Client: The site on the iron transporter FeoC mixes greasy strand residues with an arginine-rich loop and a few acidic side chains. How does an antibody Fv cover the nonpolar surface while accommodating so much charge?

The target is: MIISELKEYIQQHQGVSRDELARHFALSEDGVEAMLGIWIRKGKLSQTIELDKRRNIRKIRYHWNEPDQIPLTIIQ

The starting Fv is: VH: EVQLVESGGGLVQPDGSLRLSCAVSGYPSNMPFIMNWIRQTPGKGLEWVASVLTPEFPDYNPSVKGRITISRDGSKNTFYLQMNSLRAEDTAVYYCAKTGRKSGSNFLGVWGQGTLVTVSS VL: DIQLTQSPSSLSASVGDRVTITCRASKSISDDGKNKLNWYQQKPGRAPKLLIYAASRLQSGVPSRFSGSGSGTDFTLTISSLQPEDFATYYCQQGYDYPWTFGQGTKVEIK

Predicted complex (target, then binder):
Amino acid sequence: MIISELKEYIQQHQGVSRDELARHFALSEDGVEAMLGIWIRKGKLSQTIELDKRRNIRKIRYHWNEPDQIPLTIIQ
Amino acid sequence: EVQLVESGGGLVQPDGSLRLSCAVSGYPSNMPFIMNWIRQTPGKGLEWVASVLTPEFPDYNPSVKGRITISRDGSKNTFYLQMNSLRAEDTAVYYCAKTGRKSGSNFLGVWGQGTLVTVSS
Amino acid sequence: DIQLTQSPSSLSASVGDRVTITCRASKSISDDGKNKLNWYQQKPGRAPKLLIYAASRLQSGVPSRFSGSGSGTDFTLTISSLQPEDFATYYCQQGYDYPWTFGQGTKVEIK
Repeated sequence: MIISELKEYIQQHQGVSRDELARHFALSEDGVEAMLGIWIRKGKLSQTIELDKRRNIRKIRYHWNEPDQIPLTIIQ
Repeated sequence: EVQLVESGGGLVQPDGSLRLSCAVSGYPSNMPFIMNWIRQTPGKGLEWVASVLTPEFPDYNPSVKGRITISRDGSKNTFYLQMNSLRAEDTAVYYCAKTGRKSGSNFLGVWGQGTLVTVSS
Repeated sequence: DIQLTQSPSSLSASVGDRVTITCRASKSISDDGKNKLNWYQQKPGRAPKLLIYAASRLQSGVPSRFSGSGSGTDFTLTISSLQPEDFATYYCQQGYDYPWTFGQGTKVEIK
């Protein structure tokens, strides 16, 4: 299942960007976000949002949480 | 499907205050995104007013800085625009709009239908 | 602030006509080959709707008769065969730097 493959890929590539996931799995970024939404709602993923100097979003990265880890959103 | 609904517009006297609300449905409250307020008048057209990603990272148009505060209810998917010291030029239709992202590009992908603020003269 | 100037301010055209609208930025809005320009359609009494992002990318659900081109400071929206439902006002918007700014709009009227 593609959702399971996304999980395994993130676990193996901590900090992978949404656009890299989209490229790797031949998905749109919206498609990646939709598929990961269930994991995010369950607290299984943490996110890093990277901003450029103009405070636009440059990249969104994912980290798979340890079982008791509190999910975090980090703005850089 | 993501939907945005503005409320709180109305008639207000100069130097008055008003708080607009933007209710978000169809998007998880624990997913971060940038919410924007855009206003529209016949004289100035479309003007970006403010954005917020998290409470620590609001951005404001210099033309309204110091009079307007954007915020979010932490437990609800509702965003606010607190407007103080209102002037006639603040008369506009106010939209909330969610920033969307595709292929590394940002845009205003989802808009509410707007709420009218009229500052009496 | 980055000013966006659209041309023309209004136009009238017949169904089936090719329509072009230009947007000029007061400074380059390209970064690493990415053009931070978006196009929106607004019909009377409604909110703007995204048509084109990144200067040339068509949003989902937008008819293929719409296209965008340009880079740097000069951008164009084209409607290859105007339809009656294309009566609207069109806006460009730059997402390069805050404050995000919009063009003044181009009103397209059907003869």

Consultant: We can take it swap by swap. Every structure and binding effect here comes from a model's predictions, and none is measured. HC and LC mark the binder's heavy and light chains, and numbering runs sequentially along each chain. Each mutant is compared with the best design so far, the template. The starting Fv has no reliable pose on FeoC.

Client: What does HC L53W do in CDR-H2?

Consultant: It is predicted to bind better and becomes the template. The Fv now settles into a pose, with HC Trp53 against target Leu51. A broad indole plausibly suits that nonpolar strand residue, though there are no earlier contacts to compare.

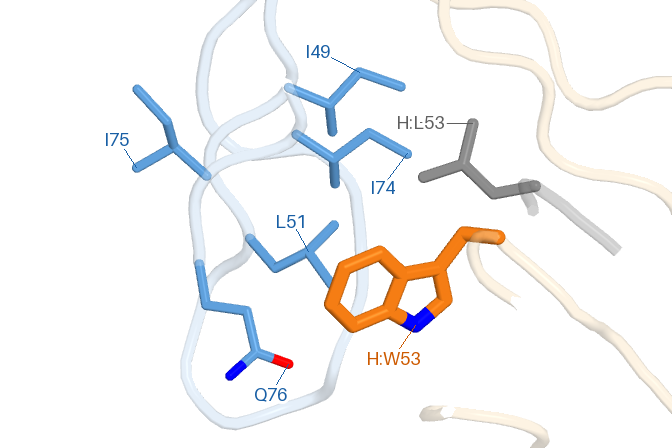
HC L53W near target Ile49, Leu51 and Ile75, with the old side chain gray, the new one orange and target residues blue. In every panel, a dashed line is a polar contact in that particular model; the text counts only contacts that most of the models share.

Client: And HC N106Y + LC Y96R?

Consultant: The modelled interface deteriorates sharply, so the template stays. In CDR-H3, HC Asn106 lies against target Asn56 and Ile57 and hydrogen-bonds to the Ile57 backbone. In CDR-L3, LC Tyr96 rests on target Arg54 and hydrogen-bonds to it. The mutant cannot be placed reliably. Tyrosine may crowd a close polar contact, or arginine may repel Arg54, but the two effects cannot be separated.

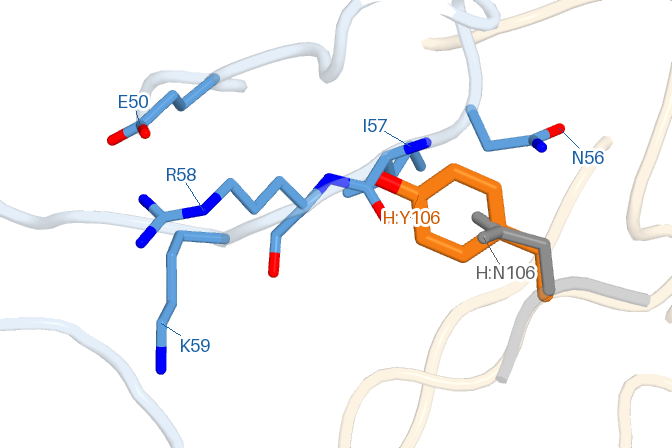
HC N106Y, laid onto the template's pose, beside target Asn56, Ile57 and Arg58.

Client: How about HC N30W in CDR-H1?

Consultant: It is far less likely to bind, by the model. HC Asn30 only grazes target Pro71, yet tryptophan leaves the pose uncertain. The large ring may be awkward here, but that faint contact does not explain so large a loss.

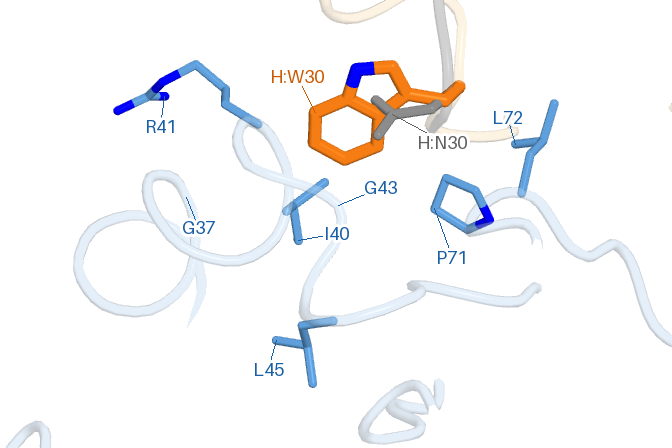
HC N30W, laid onto the template's pose, near target Ile40, Arg41 and Pro71.

Client: What about HC Y27S + HC N30S in the same loop?

Consultant: This mutant is predicted to bind much worse. HC Tyr27 just brushes target Gln47, as HC Asn30 does Pro71, and with two serines no dependable pose remains. The original residues might help shape CDR-H1, since their target contacts explain little.

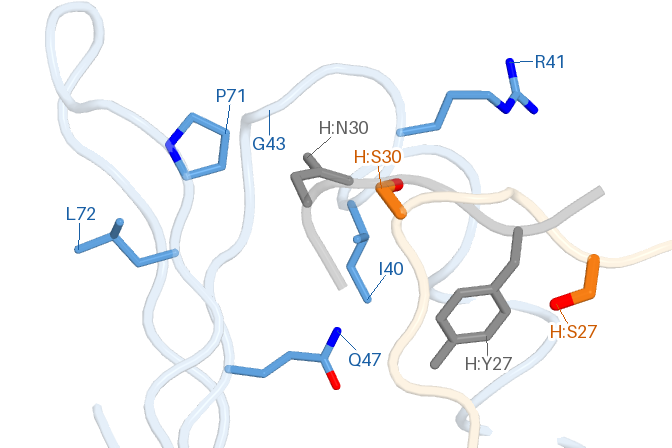
HC Y27S + HC N30S near target Ile40, Gln47 and Pro71.

Client: What happens with HC P32E + HC F57H?

Consultant: Predicted binding is far worse, and the pose becomes unreliable. HC Pro32 in CDR-H1 lies across target Gln47, Thr48 and Ile49, whereas HC Phe57 in CDR-H2 has no consistent contact. Replacing a rigid ring with a flexible acid against that strand is a plausible cause, though neither swap is isolated.

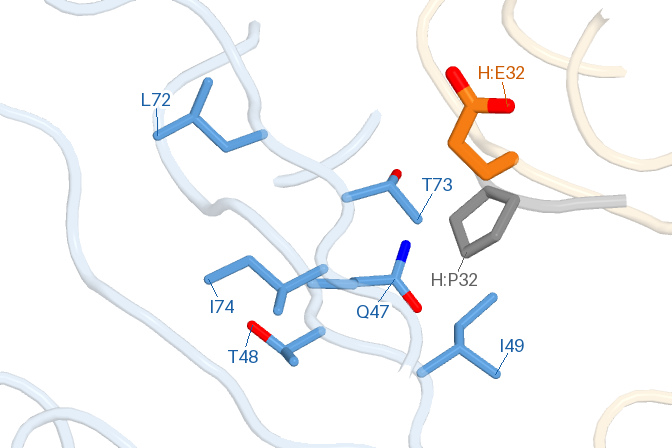
HC P32E beside target Gln47, Thr48 and Ile49.

Client: And HC D59G + LC Y98P?

Consultant: The model finds it much less likely to bind. Both original residues touch target Arg55, HC Asp59 with a salt bridge and LC Tyr98 through packing. The mutant gives up the acid and the aromatic ring together and has no settled pose. Glycine and proline could also alter the loops' shapes.

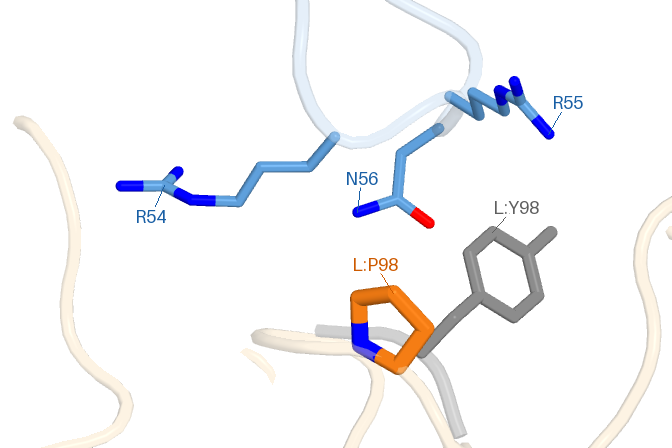
LC Y98P, laid onto the template's pose, beside target Arg54, Arg55 and Asn56.

Client: How does LC Y96E + LC Y98R fare?

Consultant: The modelled interface deteriorates badly, leaving HC L53W as the template. The two LC tyrosines lie against target Arg54 and Arg55, and with charged replacements the model cannot place the Fv confidently. Aromatic rings suit arginine's flat guanidinium group, so losing both may be too costly.

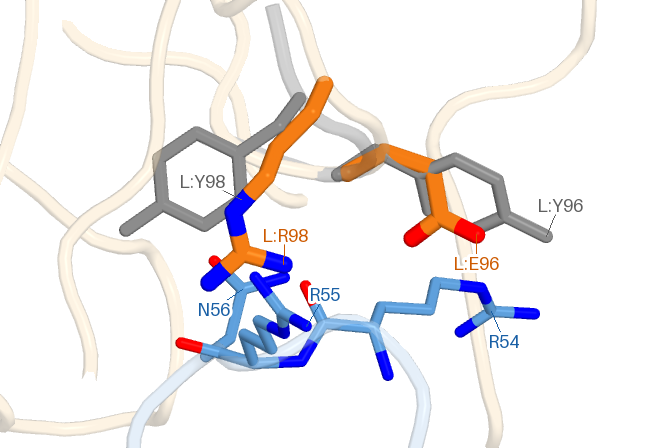
LC Y96E + LC Y98R, laid onto the template's pose, near target Arg54, Arg55 and Asn56.

Client: What about HC E56D + HC R101F?

Consultant: It is predicted to bind far better, and both swaps enter the template. HC Arg101 in CDR-H3 packs against target Ile57, Arg58 and Ile60 and hydrogen-bonds to the backbone of the first two. Phenylalanine loses those bonds but extends the packing to Lys59, keeping its own backbone bond to target Arg18. A neutral ring probably suits this greasy, positively charged stretch better than another cation. Elsewhere, HC Pro28 gains contact with target Arg41, and HC Met31 with Glu33. Neither acid at HC position 56 touches the target steadily, but that swap may still contribute.

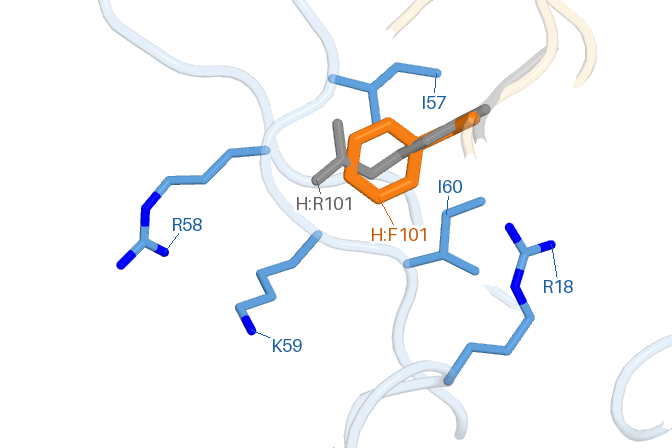
HC R101F among target Arg18, Ile57, Arg58, Lys59 and Ile60.

Client: What if HC W53L restores the leucine?

Consultant: Predicted binding is about the same, and the template keeps tryptophan. HC Trp53 covers target Leu51 and Ile75, while leucine reaches both plus Ile49. With the other contacts now in place, either hydrophobic side chain seems sufficient.

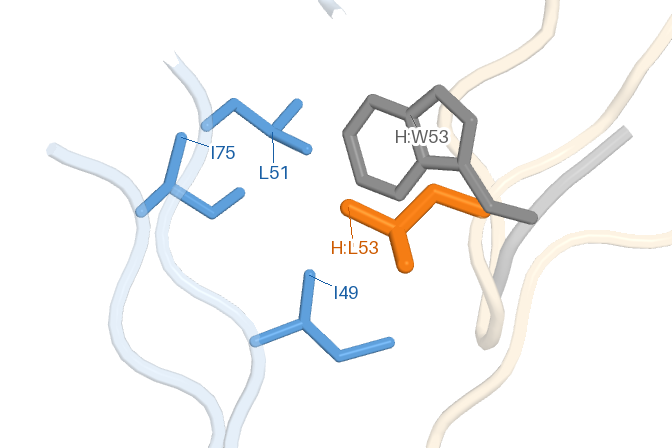
HC W53L beside target Ile49, Leu51 and Ile75.

Client: And HC N30F + HC W53I?

Consultant: The modelled interface holds level, so neither swap is kept. HC Ile53 still covers target Leu51 and Ile75. HC Asn30 now hydrogen-bonds to the target Ile40 backbone, and phenylalanine trades that for packing on Pro71. The contacts of HC Pro28 with Arg41 and HC Met31 with Glu33 disappear, so gains and losses may cancel.

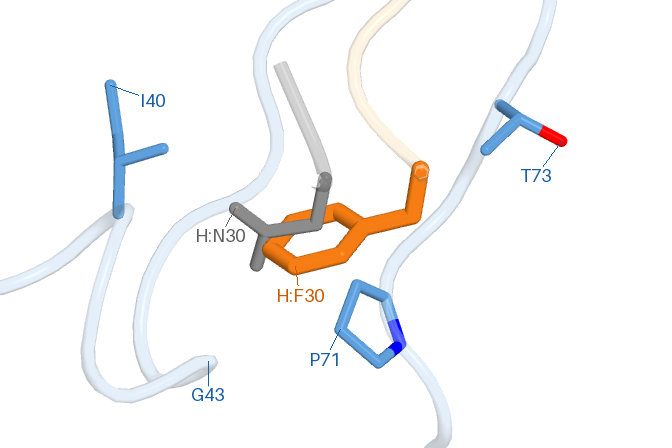
HC N30F near target Ile40, Pro71 and Thr73.

Client: What does HC D59E + HC S103R do?

Consultant: It is about as likely to bind, by the model, and the template stands. HC Glu59 preserves the packing and salt bridge with target Arg55. HC position 103 bonds to target Glu29 through its backbone, which arginine supplies just as serine does.

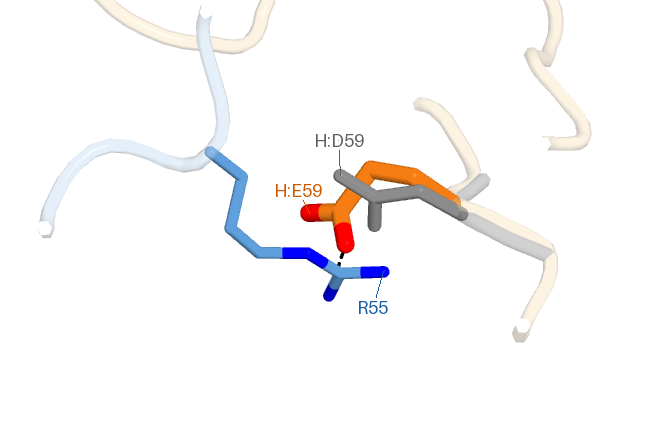
HC D59E beside target Arg55.

Client: And HC D59E + LC D31S?

Consultant: Predicted binding hardly moves, and neither swap is adopted. HC Glu59 keeps the bridge to target Arg55, though not the packing. In CDR-L1, serine loses LC Asp31's salt bridge to target Arg54, and HC Met31 also leaves Glu33. That Arg54 bridge appears dispensable, perhaps because water competes for the charges.

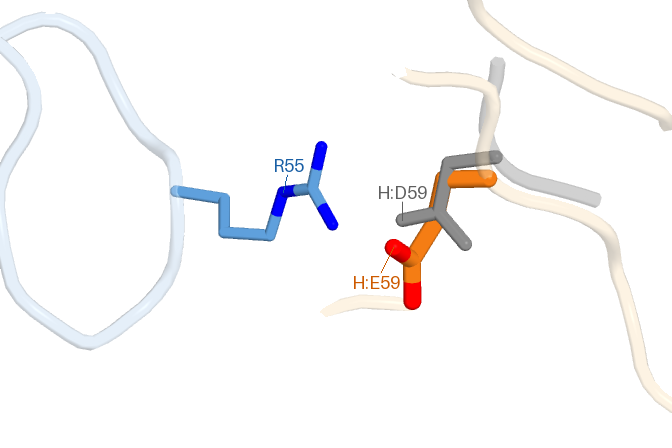
HC D59E with target Arg55.

Client: How about HC F101T + LC Y98F?

Consultant: This mutant is predicted to bind far worse. HC Thr101 retains the backbone bond to target Arg18 and touches Ile57 and Ile60, but no longer reaches Arg58 or Lys59. LC Phe98 still rests on target Arg55. HC Trp53 gains target Ile49 and Ile57, while HC Pro32 loses Thr48 and LC Asp31 approaches the like-charged target Asp52. Reduced coverage at HC position 101 is a likely cause, though not an isolated one.

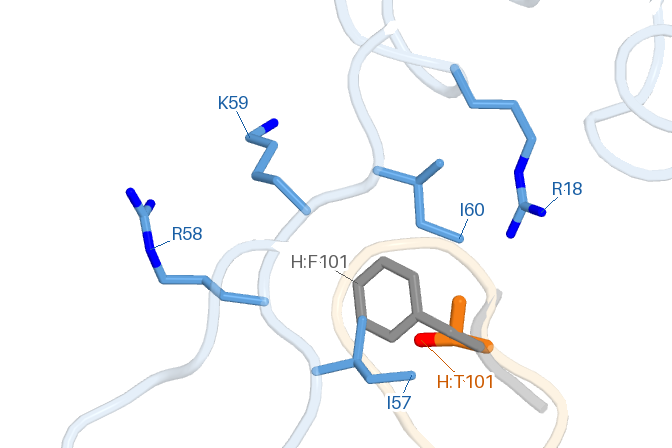
HC F101T among target Arg18, Ile57, Arg58, Lys59 and Ile60.

Client: What happens with HC K102N + LC D31Q?

Consultant: The modelled interface is no better or worse, so the template stays. HC Lys102 forms a salt bridge with target Asp30, whereas asparagine leans on Glu29. LC Gln31 merely skims target Arg54, where aspartate forms a bridge. Losing both charge pairs without evident cost suggests that neither anchors the complex.

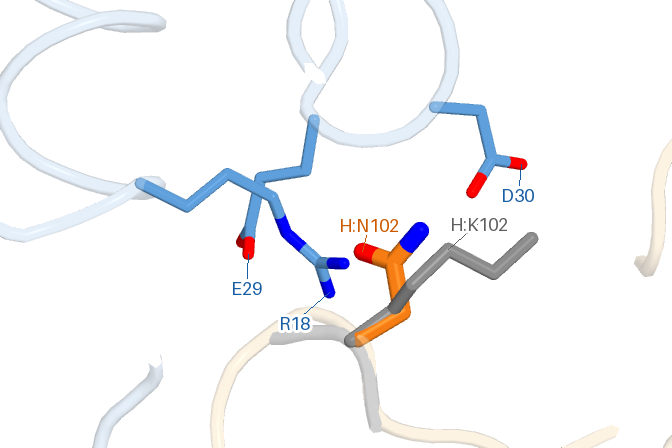
HC K102N near target Arg18, Glu29 and Asp30.

Client: And HC F101Y + LC Y96E?

Consultant: It is less likely to bind, by the model. HC Tyr101 adds a hydrogen bond to the target Arg58 backbone but loses contact with Lys59. LC Glu96 exchanges tyrosine's packing and backbone bond with target Arg54 for a salt bridge. The new polar contacts apparently fail to repay what is lost, although either swap could be responsible.

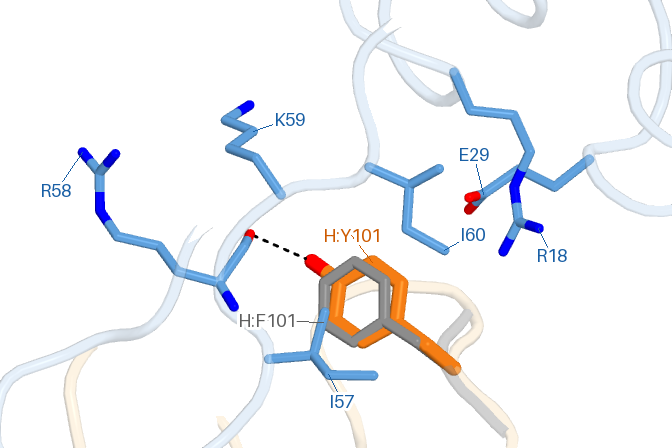
HC F101Y beside target Arg18, Ile57, Arg58, Lys59 and Ile60.

Client: What about LC G95T + LC Y98R?

Consultant: The modelled interface improves, and this becomes the template. LC Thr95 keeps glycine's backbone bond to target Asn56. LC Arg98 replaces tyrosine's packing on target Arg55 with hydrogen bonds to the Arg55 backbone and to Asn56, which may explain how a cation fits beside a basic loop. HC Thr99 gains target Ile57, LC Asp97 gains packing on Arg54, and LC Tyr96 bonds to Arg54 through its side chain instead of its backbone. HC Met31 loses target Glu33. LC Y98R fares badly alongside LC Y96E on the earlier template, so context seems to matter, and credit here belongs to the pair.

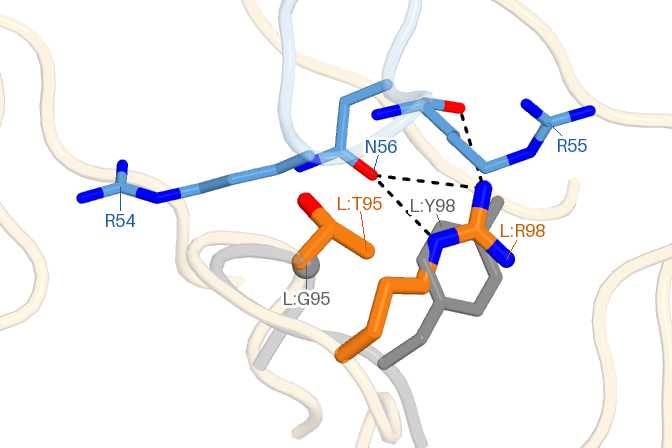
LC G95T + LC Y98R beside target Arg54, Arg55 and Asn56.

Client: How does HC N30W + HC I34P fare?

Consultant: It is predicted to bind worse and is not kept. HC Trp30 lies against target Ile40 and Arg41, giving up asparagine's bond to the Ile40 backbone and its contact with Pro71. HC Ile34 covers target Ile49 and Ile57, whereas proline scarcely reaches Ile57. HC Pro32 also loses target Gln47, Thr48 and Ile49. CDR-H1 seems to lift off the strand, and new contacts from HC Trp53 to Ile57 and HC Phe57 to Arg55 do not compensate.

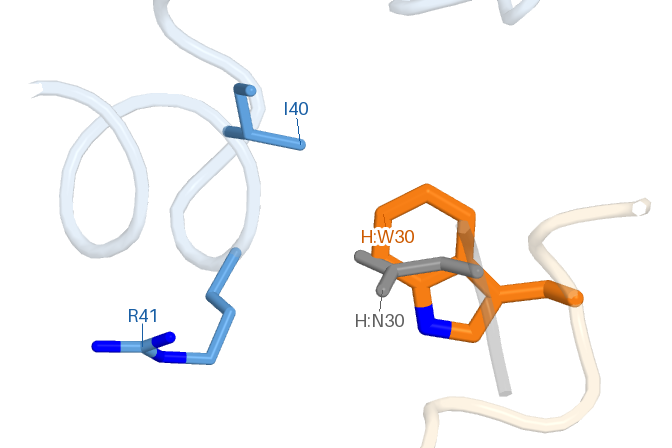
HC N30W near target Ile40 and Arg41, with the old binder laid onto the new pose.

Client: Which design is best overall?

Consultant: It carries HC L53W + HC E56D + HC R101F + LC G95T + LC Y98R, has a confidently modelled interface, and is predicted to bind far better than the start.

Its sequence is: VH: EVQLVESGGGLVQPDGSLRLSCAVSGYPSNMPFIMNWIRQTPGKGLEWVASVWTPDFPDYNPSVKGRITISRDGSKNTFYLQMNSLRAEDTAVYYCAKTGFKSGSNFLGVWGQGTLVTVSS VL: DIQLTQSPSSLSASVGDRVTITCRASKSISDDGKNKLNWYQQKPGRAPKLLIYAASRLQSGVPSRFSGSGSGTDFTLTISSLQPEDFATYYCQQTYDRPWTFGQGTKVEIK

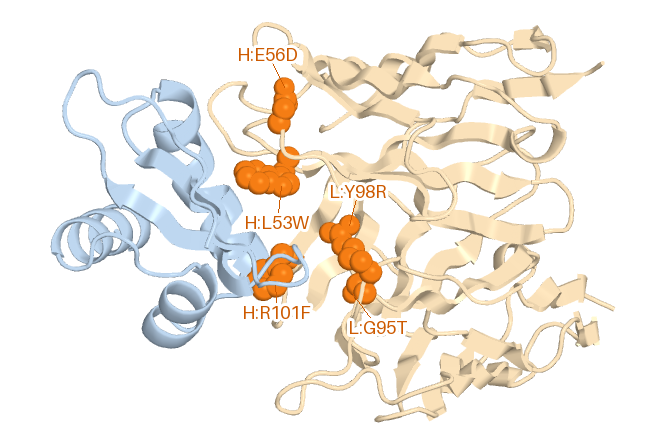
The whole final complex, with the target pale blue, the binder pale orange and side chains that differ from the start as orange spheres.

Client: So what does FeoC want from a binder?

Consultant: The predictions favor nonpolar cover for its strands. That means phenylalanine at HC position 101 over target Ile57, Arg58 and Ile60, with HC Pro32 and Ile34 around target Ile49. HC position 53 suits a hydrophobe against target Leu51 and Ile75: tryptophan helps establish the pose, while leucine or isoleucine serves later.

At the target's Arg54 to Ile57 loop, they favor packing and hydrogen bonds from HC Asn106, LC Tyr96, and LC Thr95 paired with Arg98, with either acid at HC position 59 beside target Arg55. The salt bridges from HC Lys102 and LC Asp31 look optional.

They disfavor tryptophan at HC position 30. With less certainty, because the swaps come in pairs, they also argue against shrinking HC Phe101, disturbing CDR-H1's hold on the strand, or trading the ring of LC Tyr96 for a charge.